Antibody Fv design against a DUF4160 domain-containing protein

The target is a DUF4160 domain-containing protein from Burkholderiales: MKPKIAWVILNMPAVLPPFRAWRIVIYPNDHRPPHVHVLGVEEHARFELLCDLARVKLYSQKGFTLQQLRQLAAYLTRHIGQLCQQWENIHG

The starting Fv, numbered sequentially along each chain: VH: EVQLVESGGGLVQPGGSLRLSCAASGFNFRENSMHWVRQAPGKGLEWVASIDGYDGSTYYADSVKGRFTISADTSKNTAYLQMNSLRAEDTAVYYCARSSIFLTGNPEDDRIYWGQGTLVTVSS VL: DIQMTQSPSSLSASVGDRVTITCRASQDIDNWLAWYQQKPGKAPKLLIYSASNLESGVPSRFSGSRSGTDFTLTISSLQPEDFATYYCQQAYKVSEVLTFGQGTKVEIK

Modelled complex:
């Protein structure tokens, strides 16, 4: 019996290296506008990808401090080109 | 240089209408939210409405829903507040304010910039 | 919706006094709170961000602190230029809404 590898593989591969212990993922079933999820044990944030401005916008969060969100926004913005391309590869 | 210049305030009778304008310069309108905040004489600051300069999303205080409409013309870098069905309790100085839609690594970039205000008087 | 309850509404104090103003959030907002000073005829001026961080150029007699959902602005030794109205502002989702406390007017005793 093959394990349900499709479930595991499709279950949110990271699109960047983790920032500290937080994973950065794009869900294959999400809808526009382009965005990423940042996932920790008790933390969750959603950042919109404003690809034409090469910036990210915090949409929602739970469990992060303001300083942590600033650091996350800087990290995601530094990699915005890769994130925007990966969004299009998945949803385009 | 960042500038916010409000205009359109004045004296109006109850039930009347006014349109306020906030001409903005010195920043990218699409990277910011614009807000209207009012202050009645001798009272505190009360948020009224906001518009996201990137996607046009709007937000309203319950006290003004259905009577006030915030809008923007990105080609003119100008936000507007259409105020209908005005009441005496709407009498206030109306400030235009802007905030970034982004978090940055520099907390000073998250500063809210304020205009000087325009007075609206609703009186018989 | 997050409500900010500020107290007192006004207070009288003398130059040199220690002044304390409080704000309570209706739910946990972590340290996402700012304090503003406003003088008559002027727009509000930022004093404290992230509950306890002093804005550049603000005198060190101003400080902010947090205990759970209770936030405090302290002026350690009141100066003549500090007679003003003070507001707390919830700093969550400032791209969508600006939520203020009702203000505290600090007057000469």

All structures and binding outcomes here are computed, with no experimental support.

The first step is heavy-chain Y54R in CDR-H2. The tyrosine rests against target L50, D52 and L53 and hydrogen-bonds to D52. The mutant is predicted to bind much more weakly, and no reliable complex emerges. Arginine could pair with aspartate, but is probably a poor replacement for a ring beside two leucines.

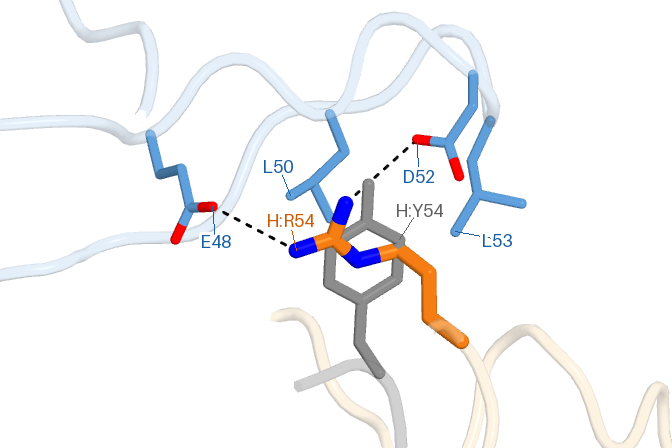
Heavy-chain Y54R with target E48, L50, D52 and L53; close-ups show the old side chain in gray, the new one in orange and target residues in blue. The close-ups each come from a single predicted structure, whose polar contacts are dashed; the text counts only contacts that most of the models share.

Heavy-chain Y54I puts a branched hydrophobe at the same site. Predicted binding is greatly reduced, again without a dependable pose. Isoleucine has neither a flat face nor a donor for target D52, so hydrophobicity alone seems insufficient.

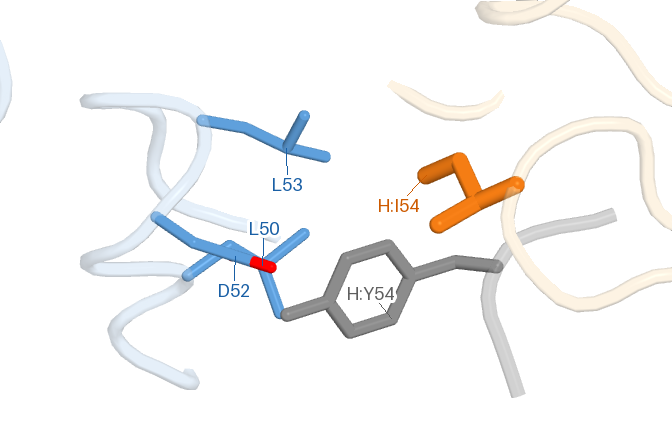
Heavy-chain Y54I with target L50, D52 and L53.

Heavy-chain Y54G removes that side chain entirely. This is predicted to be strongly deleterious, and the Fv's placement is uncertain. Glycine presumably gives up both the packing and the hydrogen bond while loosening the loop.

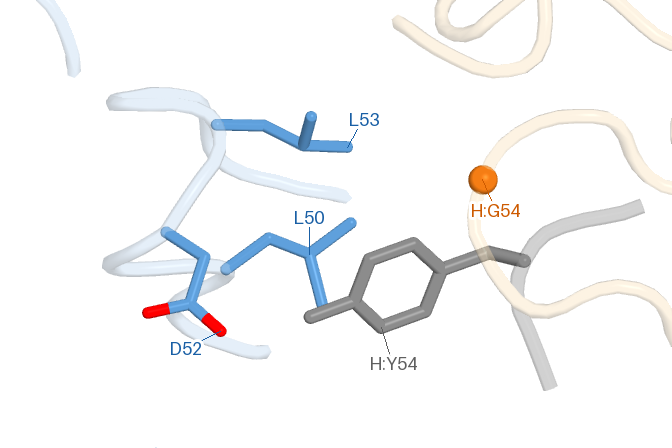
Heavy-chain Y54G with target L50, D52 and L53.

Light-chain S50M lengthens a CDR-L2 residue that only grazes target L66. Predicted binding is reduced. Methionine merely brushes target R70, and heavy-chain T104 loses its backbone hydrogen bond to that arginine. The extra bulk may disturb CDR-H3 while adding little contact.

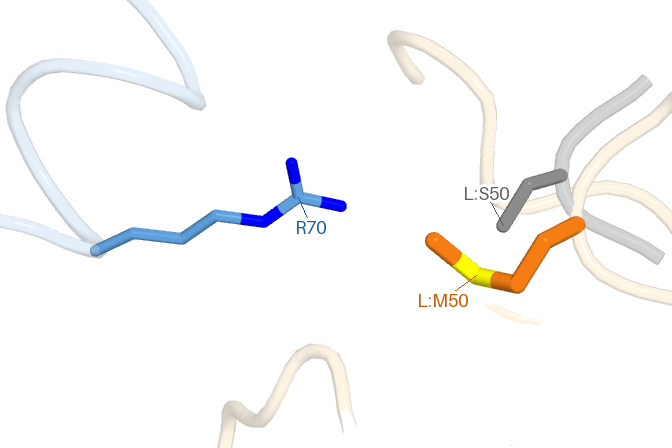
Light-chain S50M with target R70, the old binder superposed on the new pose.

Heavy-chain Y54F keeps the ring that lies against target L50, D52 and L53 but drops its hydroxyl. The mutant is predicted to bind far more weakly, with no trustworthy pose. Since only the hydroxyl differs, the hydrogen bond to target D52 looks important. The template, meaning the best design so far, is still the starting Fv.

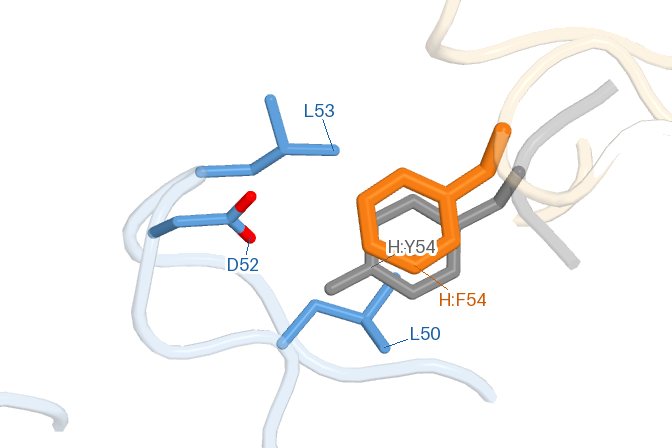
Heavy-chain Y54F with target L50, D52 and L53.

In CDR-H3, heavy-chain P107F replaces a proline that leans on target R70. It is predicted to be beneficial and enters the template. The phenylalanine makes no consistent target contact. Heavy-chain E31 loses its salt bridge to target R55, while heavy-chain F102 and L103 leave target K57 and L66, respectively. These contacts do not explain the gain.

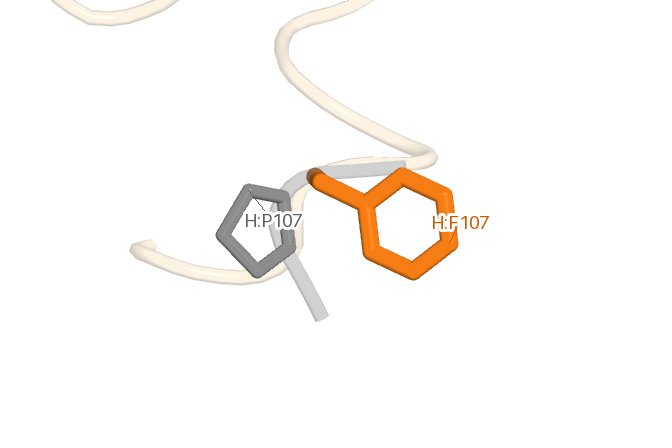
Heavy-chain P107F, the old binder superposed on the new pose, with no target residue near enough to draw.

Heavy-chain G105L adds a side chain at a CDR-H3 position with no stable target contact. Predicted binding is improved, and the mutation is kept. Leucine settles against R70, Q71 and A74 on a target helix, and heavy-chain F107 now reaches R70. The leucine probably covers a previously unused patch formed by the alanine and the aliphatic stems of its neighbors.

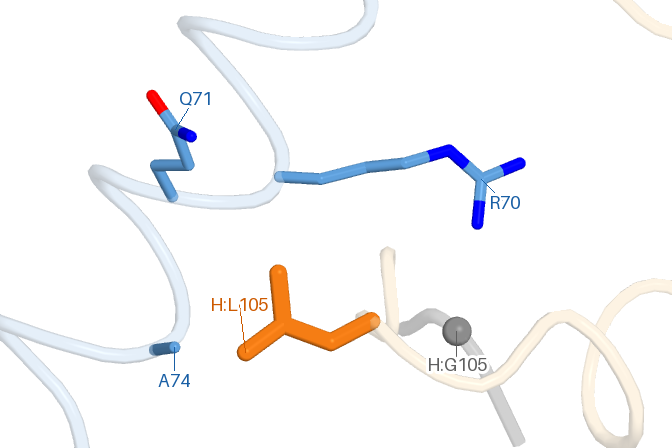
Heavy-chain G105L with target R70, Q71 and A74.

Heavy-chain F107P turns the phenylalanine now touching target R70 back into proline. This version is predicted to bind more tightly and becomes the template. Proline also contacts R70, although heavy-chain L103 no longer does. The preference at heavy-chain 107 thus seems to depend on position 105: with leucine there, a rigid proline may better support the loop.

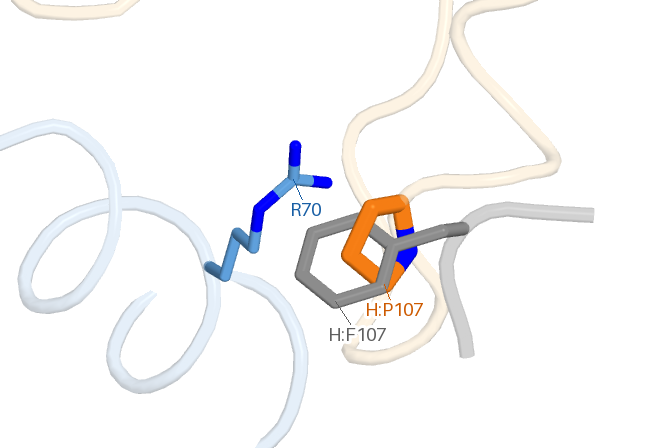
Heavy-chain F107P with target R70.

Between those positions, heavy-chain N106L changes an asparagine that only skims target R70. The mutation is predicted to be deleterious. Leucine makes equally little contact, and light-chain V94 comes away from target Y59. A hydrophobe with nothing to bury against likely offers no benefit here.

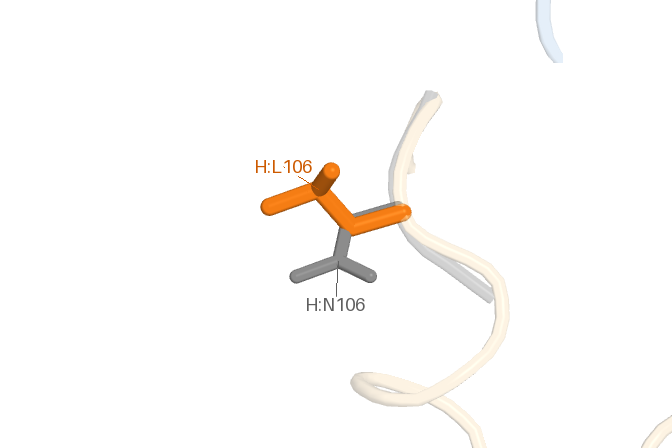
Heavy-chain N106L, with no target residue near enough to draw.

Heavy-chain L105Y enlarges the residue sitting on target R70, Q71 and A74. Predicted binding is reduced. Tyrosine keeps R70 and Q71 but misses A74, and heavy-chain P107 loses R70. The patch appears to fit a compact aliphatic group better than a long, flat ring.

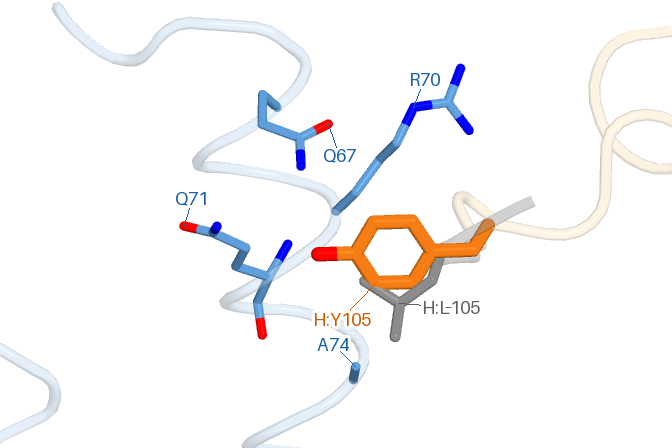
Heavy-chain L105Y with target Q67, R70, Q71 and A74.

Heavy-chain F102K replaces the CDR-H3 ring lying across target strand residues L50, R55 and V56. The mutant is predicted to bind much more weakly. Lysine retains only R55, bringing two positive charges together. Heavy-chain I101 picks up target L50 and heavy-chain L103 reaches target R70 and A73, while heavy-chain P107 loses R70. Repulsion and lost hydrophobic packing probably outweigh the new contacts.

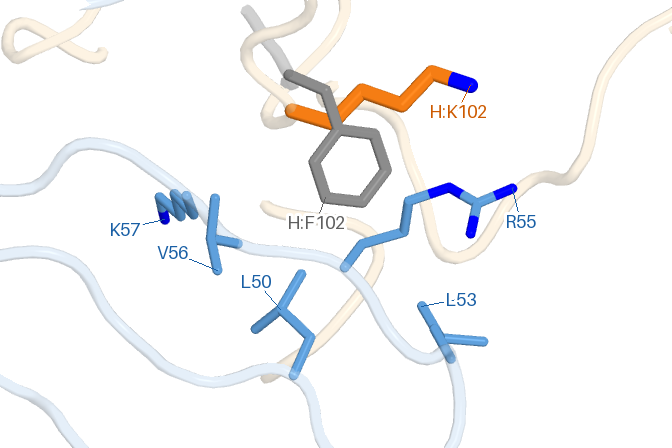
Heavy-chain F102K with target L50, L53, R55, V56 and K57.

Heavy-chain T104R alters the residue that makes a backbone hydrogen bond with target R70. Predicted binding is sharply reduced. That bond survives and the arginine touches target L66, but heavy-chain L103 loses target L58 and L69, and heavy-chain L105 trades target R70 for A73. Despite gains that include a salt bridge from heavy-chain D109 to target R55, the long side chain seems to unseat the loop's leucines.

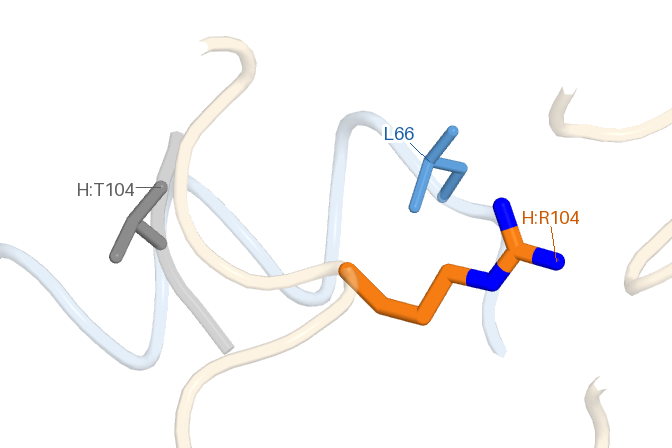
Heavy-chain T104R with target L66, the old binder superposed on the new pose.

Heavy-chain Y54H revisits the tyrosine on target L50, D52 and L53, now in the template carrying heavy-chain L105. It is predicted to be neutral, so tyrosine stays. Histidine preserves the packing and the hydrogen bond to D52. A ring bearing a donor seems to be what counts, though the changed template limits comparison with earlier substitutions.

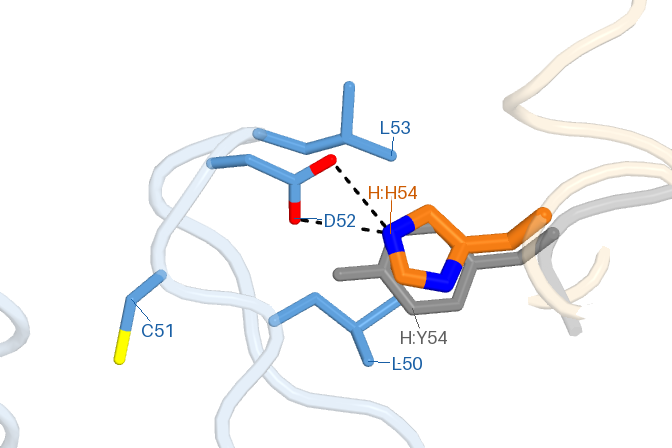
Heavy-chain Y54H with target L50, C51, D52 and L53.

Heavy-chain R111I swaps a CDR-H3 arginine that has no persistent target contact. Predicted binding is essentially unchanged, and the mutation is not kept. Isoleucine also stays off the target, while heavy-chain L103 exchanges target L58 for L66 and R70. The position probably contributes little directly.

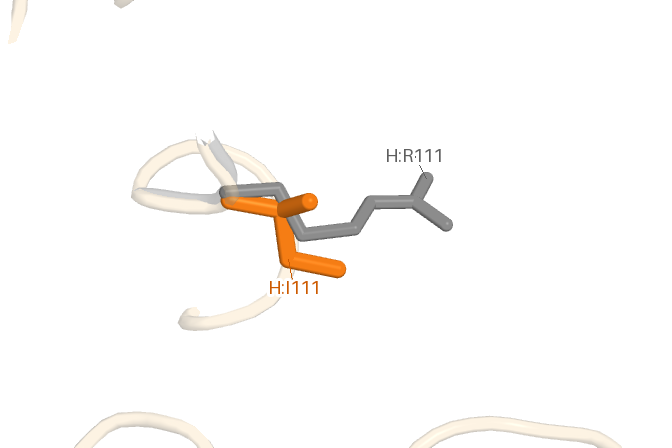
Heavy-chain R111I, with no target residue near enough to draw.

Heavy-chain Y54V places a small hydrophobe where tyrosine meets target L50, D52 and L53. The mutant is predicted to bind more weakly. Valine reaches only L50 and cannot hydrogen-bond to D52. New contacts elsewhere, including the restored salt bridge between heavy-chain E31 and target R55, apparently fail to compensate. Unlike the isoleucine variant, it still yields a pose, possibly helped by heavy-chain L105.

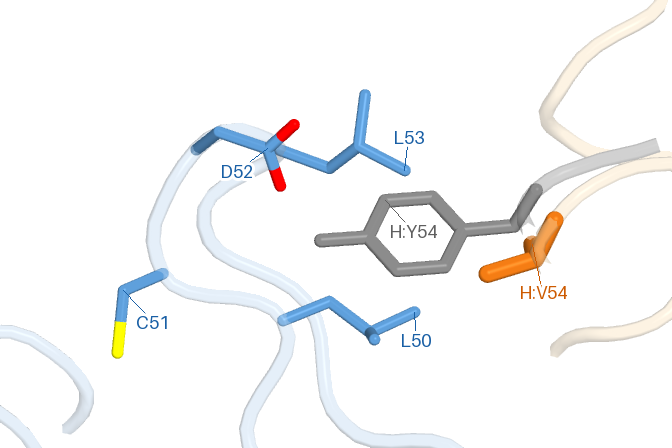
Heavy-chain Y54V with target L50, C51, D52 and L53.

Heavy-chain D110Y replaces the CDR-H3 aspartate that forms a salt bridge with target R70. This is predicted to be deleterious. Tyrosine lies against R70, but the salt bridge is gone, as are heavy-chain P107's contact with R70 and light-chain D30's hydrogen bond to the target L66 backbone. Although other contacts form, the arginine seems better served by an opposite charge.

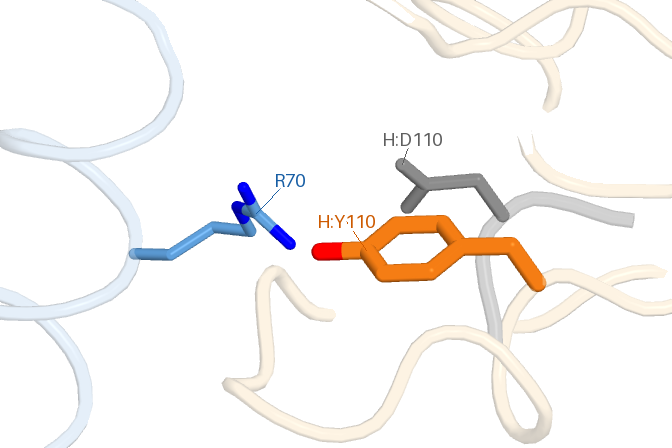
Heavy-chain D110Y with target R70.

The best design is the template left by heavy-chain F107P: VH: EVQLVESGGGLVQPGGSLRLSCAASGFNFRENSMHWVRQAPGKGLEWVASIDGYDGSTYYADSVKGRFTISADTSKNTAYLQMNSLRAEDTAVYYCARSSIFLTLNPEDDRIYWGQGTLVTVSS VL: DIQMTQSPSSLSASVGDRVTITCRASQDIDNWLAWYQQKPGKAPKLLIYSASNLESGVPSRFSGSRSGTDFTLTISSLQPEDFATYYCQQAYKVSEVLTFGQGTKVEIK

It differs from the start only by heavy-chain G105L, yet is predicted to bind much more tightly, with a confidently modelled interface.

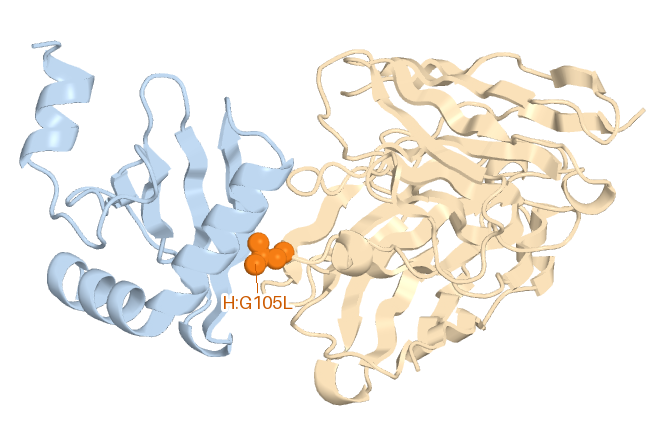
The final complex, with the target in pale blue, the binder in pale orange and the side chain that differs from the start as orange spheres.

For this target, the predictions favor a hydrogen-bonding ring, tyrosine or histidine, at heavy-chain 54 against target L50, D52 and L53. In CDR-H3 they favor phenylalanine at 102 over target L50, R55 and V56, and leucine at 105 on target R70, Q71 and A74. Target R70 is a hub, best met by heavy-chain T104's backbone hydrogen bond, D110's negative charge and, once L105 is present, proline at 107.

Other modelled contacts were never varied directly. Heavy-chain L103 covers target L58 and L69, and heavy-chain R30 and D52 form salt bridges with target D52 and K57, respectively. Light-chain D30 and W32 meet target L66, while light-chain Y92 and V94 engage the target strand from L58 to Q61.

The predictions argue against losing the ring or its donor at heavy-chain 54, placing positive side chains at heavy-chain 102 or 104, using tyrosine at heavy-chain 105 or 110, and adding hydrophobic bulk at heavy-chain 106 or light-chain 50.